The target is a response regulatory domain-containing protein from Cystobacterineae.

Target sequence: MLSPIVLISDDEPLVVSALAREARRTGLASVADTTSRHVLELARQHRPAVIILDIHQREDGRDLLARLKQDPETRECKVVILSGVEDQFTRHVCFELGADAYEVKPFDHTFMTRVARMAGLLALSAQGPAASGA

Starting binder sequence: RLRQEYDPDRGRLRVDGREYDLRDIPGPVSDRIFRNHDGYIVRLRVYRRGDRLIVVIYSFPRDDPNPYDDRYARDVYLIPIDRDGRYYRQ

Predicted starting complex, target first:
């Protein structure tokens, strides 16, 4: 059985490295694009279950989101926006464009577990306790 | 406050006196920046999503050196336009 793929689109190499490490820890394979220029190409090629998409990079993440959700080959991919700031207007715009979730940097250790669940992996508790308060 | 009007019969959006033909946008994403008659900068982004258009309008202070950084927008507007040309009041 092949692991679900997460595509990581973020122009900060340290963020990509951290997300890739967290993806491996939770049972996801990952593919990354630090340039924002190949997101649609990689999504068509790899058919990732989830795309983690930064907003402020060379290609605007909202533009990429709109294109991903418009393309029949990629619109089934779930898109998680990972933003540097909490902004209700931008959050609302992203959901209007078809985002499946909106998260704010910095991310904690539970973030990739939520992504893995979105990708169809069940109950990944290999990294210690789920700190769920209910 | 920006004034915006949408004429669904003609497919035209008016933003503070400037008019845009939404039937004639160049692709799935359109991004235009202009200076308003009051001197502040307006950024108009139009997205296609299925049969809908999602219009996002930002305004920026006069002389803003980076009018594409929406984190510093002074005013923001979201106008979803459905396939029948209706939009939601905000």

Every structure and outcome here is a computed prediction, and none rests on a binding measurement.

## Variant 1: position 45

Problem: What does the binder mutation R45->A, on strand 5, do to the starting design?

Solution: The variant underperforms in silico, so the start remains the incumbent, the best design so far. R45 forms a salt bridge with the target's D63. Alanine cannot, and the binder docks differently, with A45 against the target's F89. The charge pair may help set the orientation.

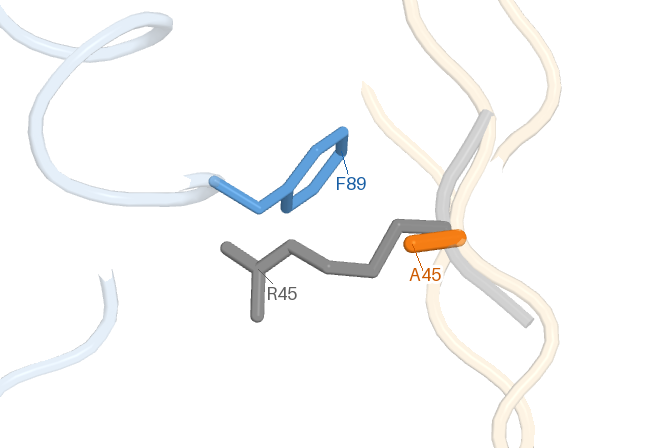
R45->A near target F89, with the old binder laid onto the new pose, the old side chain gray, the new one orange and target residues blue. Here and below, any dashes link polar atoms that lie close in one sampled model; the discussion ignores those that don't recur across predictions.

## Variant 2: positions 47, 52 and 78

Problem: How does the binder fare with Y47->L + R52->N + L78->F?

Solution: It underperforms badly in silico and cannot be placed reliably on the target. In the incumbent, Y47 lies against target R62, D63, A66 and L97 and hydrogen-bonds to D63, R52 pairs with target E96, and L78 meets target F89, H92 and V93. Losing a hydroxyl, losing a charge and adding bulk could each contribute.

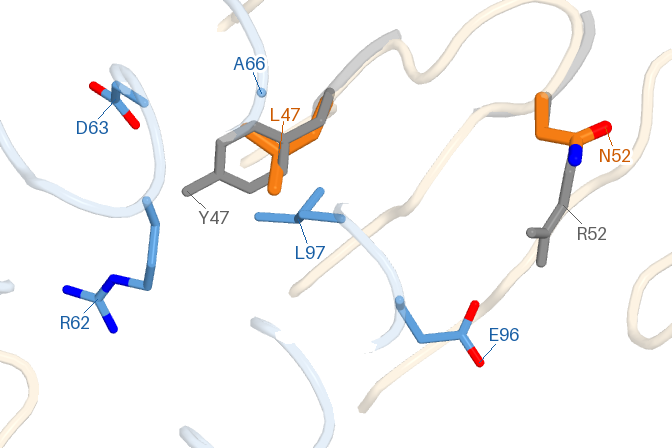
Y47->L and R52->N laid onto the earlier pose, near target R62, D63, A66, E96 and L97.

## Variant 3: position 80

Problem: What follows from P80->V on the binder's strand 7?

Solution: This variant outperforms the start in silico and becomes the incumbent. Both proline and valine rest against the target's E96, so the contacts do not explain the gain. Valine may simply suit a strand better, being branched at its beta carbon and having the backbone NH that proline lacks.

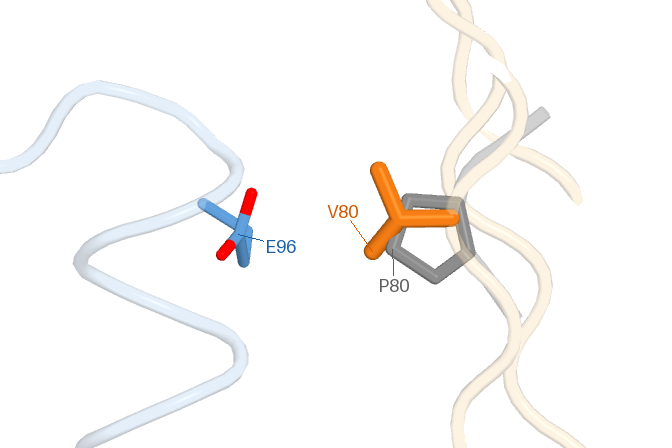
P80->V beside target E96.

## Variant 4: positions 52, 54 and 56

Problem: What happens when strand 6 receives R52->E + I54->K + V56->L?

Solution: In silico, the variant underperforms by a wide margin. E52 replaces a salt bridge to the target's E96 with likely repulsion, although K54 forms its own bridge to E96 and keeps isoleucine's contacts with E96 and L97. L56 still meets target F89 and V93 and adds R62. Meanwhile, binder L78 loses target H92 and V80 loses E96, so the new contacts come with losses on the neighboring strand.

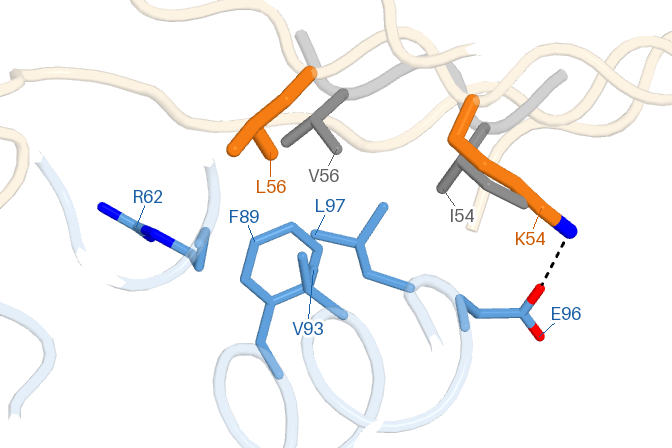
V56->L and I54->K among target R62, F89, V93, E96 and L97.

## Variant 5: positions 54, 77 and 88

Problem: How does I54->W + Y77->I + Y88->A compare with the incumbent?

Solution: It heavily underperforms in silico, with no trustworthy docked arrangement. Tryptophan may be too large for the place I54 fills against the target's E96 and L97. However, the binder also gives up Y88's hydrogen bond to E96 and changes Y77, which only grazes target F89, so the cause stays open.

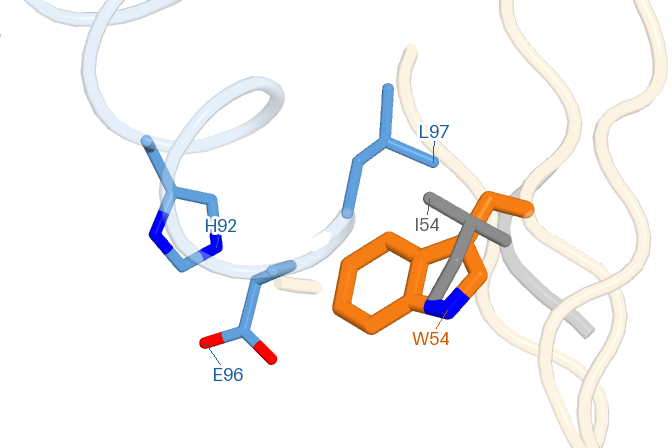
I54->W near target H92, E96 and L97.

## Variant 6: positions 49, 54 and 78

Problem: Where does R49->E + I54->R + L78->S leave the binder?

Solution: It underperforms severely in silico, and its placement is uncertain. The incumbent's R49 hydrogen-bonds to the backbone of target E96 and lies along L97 and G98, whereas a charged glutamate offers no side-chain donor. The other mutations put polar groups where I54 and L78 cover a largely hydrophobic stretch of target helix, which probably adds to the cost.

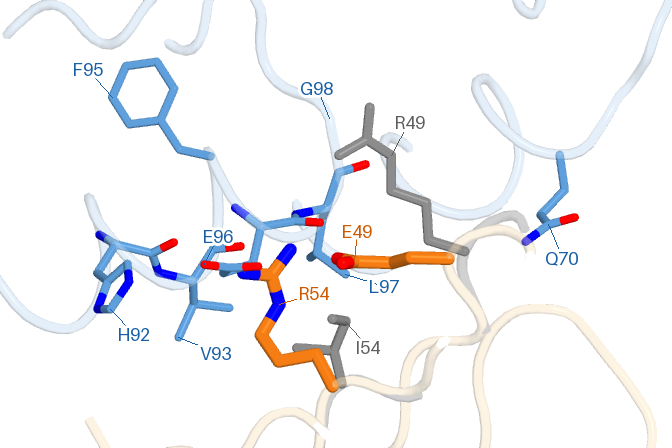
R49->E and I54->R laid onto the earlier pose, near target Q70, H92, V93 and F95 through G98.

## Variant 7: positions 49, 56 and 70

Problem: What is the effect of R49->K + V56->I + D70->A?

Solution: The result greatly underperforms the incumbent in silico. K49 keeps the hydrogen bond to the target's E96 backbone but loses L97 and G98, while I56 trades target F89 and V93 for R62. In a binder loop, A70 gives up the salt bridge to R62 and instead touches target D60 and forms a backbone hydrogen bond with target R58. The binder moves, apparently exchanging hydrophobic coverage for less useful loop contacts.

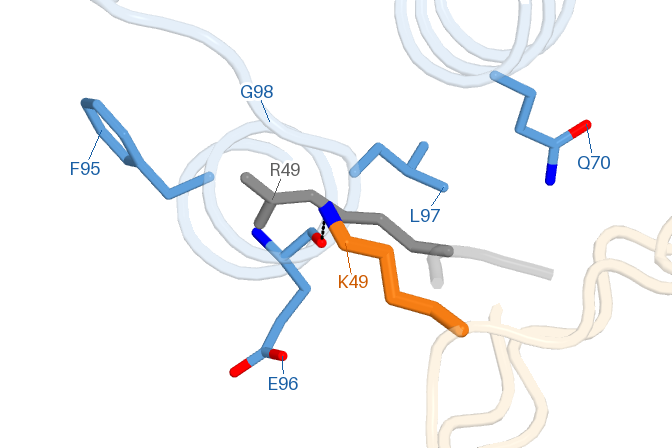
R49->K near target Q70, F95, E96, L97 and G98.

## Variant 8: positions 58, 70 and 77

Problem: How does the design respond to Y58->R + D70->E + Y77->R?

Solution: It roughly matches the incumbent in silico and is not kept. Binder R58 still touches target F89, but replaces tyrosine's hydrogen bond to R62 with a nearby positive charge. E70 preserves the salt bridge to R62, though close to the target's acidic D60 and D87, and position 77 remains peripheral. Binder G50 gains a hydrogen bond to target Q70 as R71 loses target H56, so gains and losses may cancel.

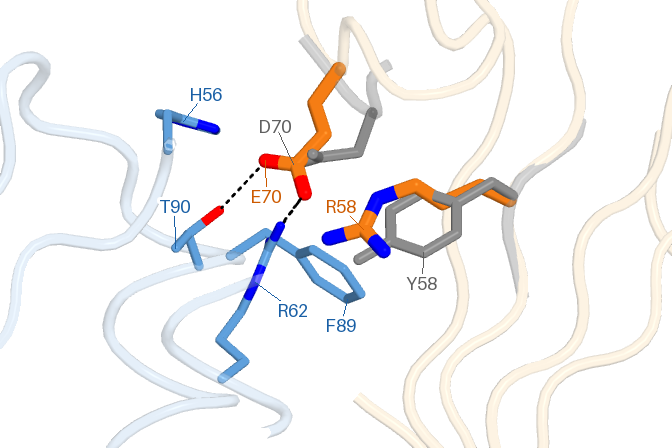
D70->E and Y58->R near target H56, R62, F89 and T90.

## Variant 9: positions 47, 74 and 76

Problem: What comes of Y47->W + R74->D + V76->A?

Solution: The variant outperforms in silico, and all three mutations carry forward. W47 retains the hydrogen bond to target D63 and the contacts with R62, A66 and L97, and its larger ring also reaches V93. A76 still touches target F89, while position 74 has no lasting partner before or after. Binder R45 gains a salt bridge to target D60, albeit near R62, and V29 reaches target R67. Tryptophan's extra hydrophobic reach is a plausible cause, but it is not tested alone.

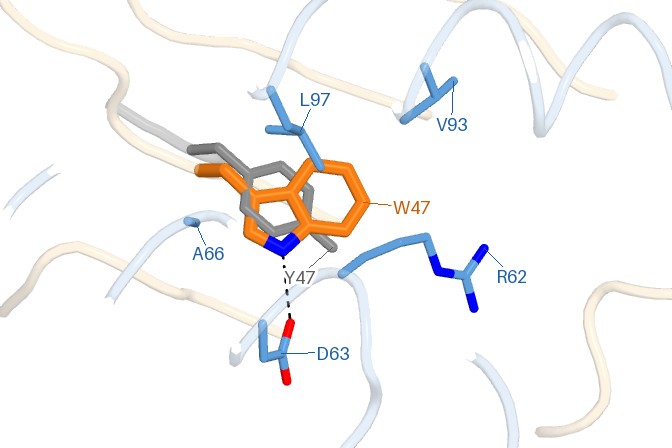
Y47->W among target R62, D63, A66, V93 and L97.

## Variant 10: position 76

Problem: What does A76->S do on strand 7?

Solution: The two designs perform about equally in silico, and alanine stays. Serine touches the target's F89 just as alanine does, suggesting that this spot has room for a small hydroxyl but gains nothing from it.

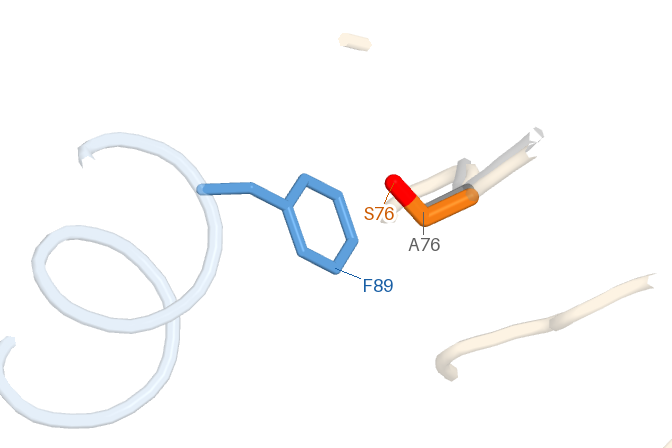
A76->S beside target F89.

## Variant 11: position 49

Problem: What happens with R49->E alone?

Solution: By itself, this mutation makes the binder underperform sharply in silico. The hydrogen bond to the target's E96 backbone disappears, along with the contacts to L97 and G98. E49 finds no stable partner, and the binder is displaced. Arginine's long, positive side chain probably suits the exposed carbonyls at this helix end, which would disfavor a carboxylate.

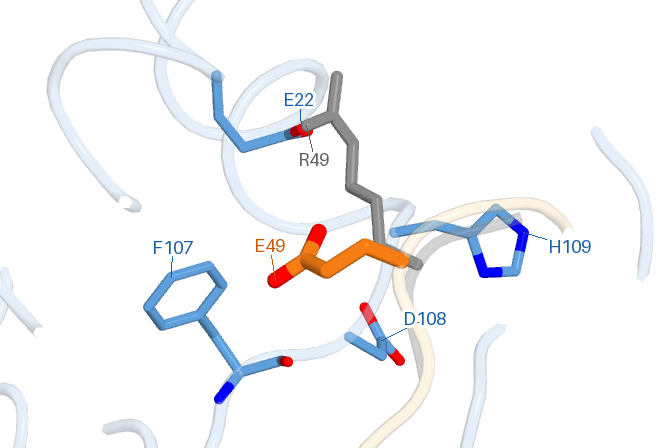
R49->E with the old binder laid onto the new pose, near target E22, F107, D108 and H109.

## Variant 12: positions 47, 76 and 80

Problem: How does W47->Y + A76->Q + V80->P fare?

Solution: It underperforms the incumbent in silico. Y47 keeps the hydrogen bond to target D63 but no longer reaches V93, while Q76 and P80 maintain contact with target F89 and E96, respectively. Restoring the starting residues at 47 and 80 plausibly undoes earlier gains, though glutamine may share the responsibility.

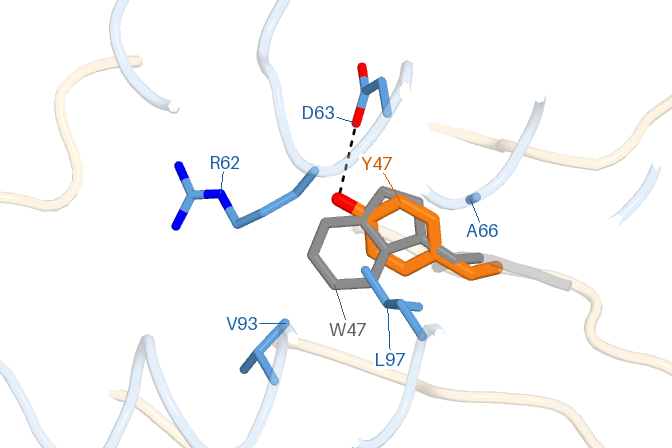
W47->Y among target R62, D63, A66, V93 and L97.

## Variant 13: positions 54, 58 and 76

Problem: What does I54->V + Y58->F + A76->L change?

Solution: In silico, this combination underperforms. V54 and L76 keep their predecessors' target partners, but F58 loses both the hydrogen bond to target R62 and the contact with F89. The hydroxyl is unlikely to be the whole story, since variant 8 holds level without it. There, arginine still reaches F89, which may matter.

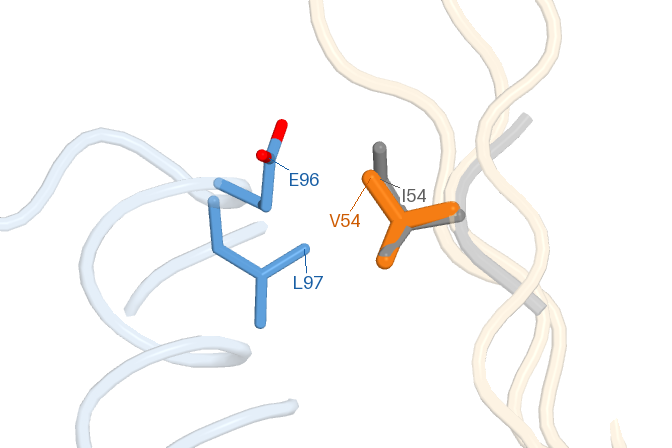
I54->V beside target E96 and L97.

## Variant 14: position 45

Problem: What does R45->A do in the current incumbent?

Solution: The variant underperforms in silico, as it does in the starting background. Alanine forfeits the salt bridges to target D60 and D63, and binder Y58 slips off target F89. A new hydrogen bond from binder D70 to target H56 evidently does not compensate.

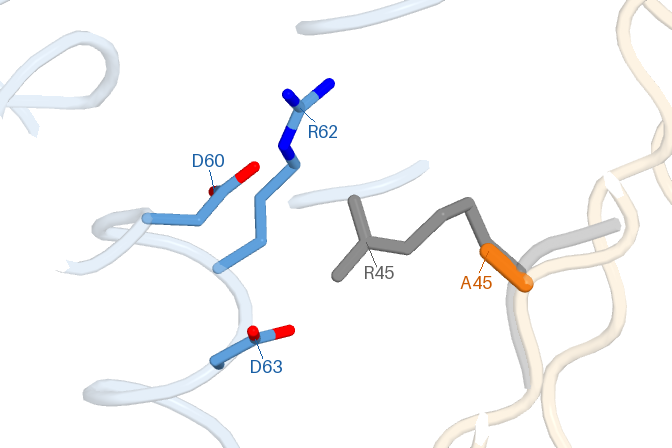
R45->A near target D60, R62 and D63.

## Variant 15: positions 45, 47 and 78

Problem: How does the binder respond to R45->F + W47->Y + L78->H?

Solution: It underperforms drastically in silico, and no dependable binding mode emerges. Phenylalanine cannot form salt bridges with the target's D60 and D63, tyrosine shrinks the ring at 47, and histidine brings polarity to leucine's place by target F89 and V93. Any of these could contribute.

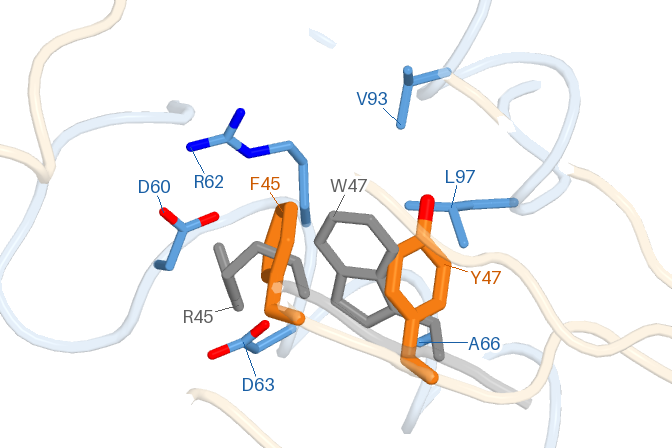
W47->Y and R45->F laid onto the earlier pose, near target D60, R62, D63, A66, V93 and L97.

## Variant 16: positions 45, 76 and 78

Problem: What results from R45->A + A76->F + L78->T?

Solution: The variant underperforms by a large margin in silico. The binder repositions, with A45 against target F89 and V93 instead of the aspartates. F76 moves from target F89 to H92, and T78 only skims H92 and E96. The drop exceeds that of R45->A alone, implicating one or both strand 7 mutations.

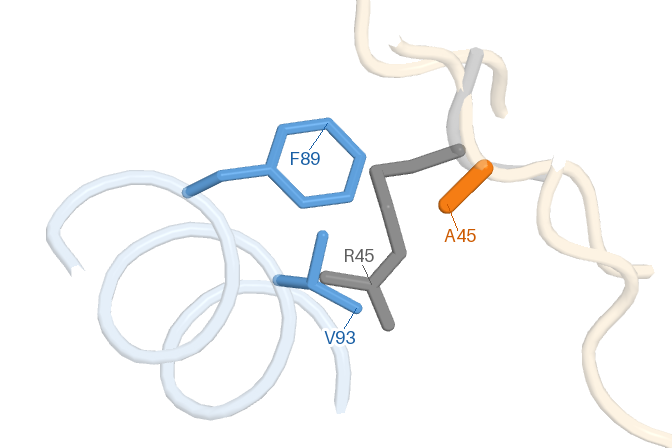
R45->A with the old binder laid onto the new pose, near target F89 and V93.

## Variant 17: positions 29, 70 and 78

Problem: How does V29->I + D70->N + L78->I compare?

Solution: It underperforms substantially in silico. I29, on strand 4, keeps target D63 and R67, and I78 keeps target F89, H92 and V93 while adding E96. The clearest loss is at position 70, where neutral asparagine cannot form the salt bridge and hardly reaches target R62. That charge is a likely factor, though isoleucine's shape could also matter at either site.

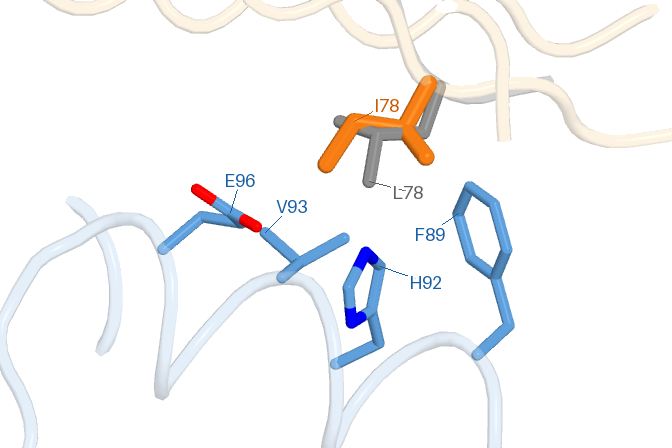
L78->I among target F89, H92, V93 and E96.

## Variant 18: position 45

Problem: What is the effect of R45->L?

Solution: Leucine underperforms arginine in silico, leaving the incumbent unchanged. It loses the salt bridges to target D60 and D63 and only brushes R62, while binder V29 loses target R67. Together with the alanine results, this suggests that the position needs charge and reach more than hydrophobic bulk.

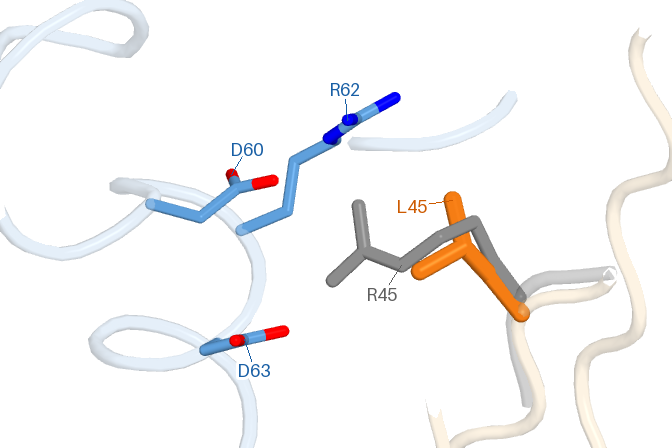
R45->L near target D60, R62 and D63.

## What the predictions favor

The best design is variant 9, which carries Y47->W + R74->D + V76->A + P80->V. It far outperforms the start in silico, and its interface is predicted with confidence.

Final binder sequence: RLRQEYDPDRGRLRVDGREYDLRDIPGPVSDRIFRNHDGYIVRLRVWRRGDRLIVVIYSFPRDDPNPYDDRYADDAYLIVIDRDGRYYRQ

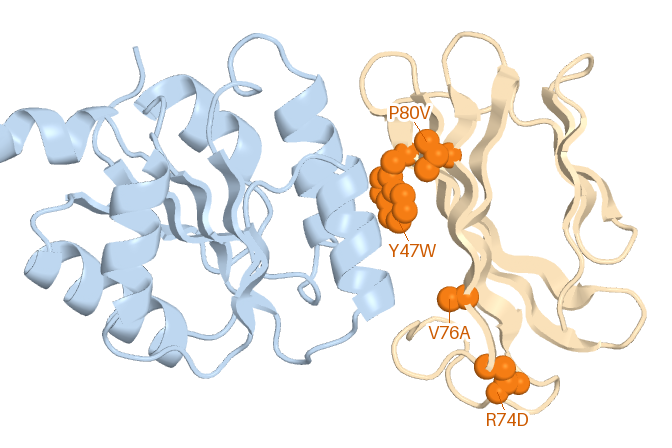
The whole final complex, with the target pale blue, the binder pale orange and side chains that differ from the start as orange spheres.

The predictions favor binder strands that cover the target's helical patch of F89, V93 and L97. Binder I54, V56 and L78 supply medium-sized aliphatic side chains, and W47 spans from this patch to A66 while hydrogen-bonding to D63. Position 76 accepts alanine or serine, and valine is preferred over proline at 80. Every variant replacing I54, V56 or L78 underperforms, although each also carries other mutations.

Around that patch, the predictions favor matched polar partners: arginine at binder 45 for target D60 and D63, arginine at 49 for the E96 backbone, and probably an acid at 70 for target R62. The clearest things to avoid are a neutral hydrophobic residue at 45 and an acid at 49. More tentatively, avoid removing the charge at 70 or putting polar or aromatic side chains at 54 and 78.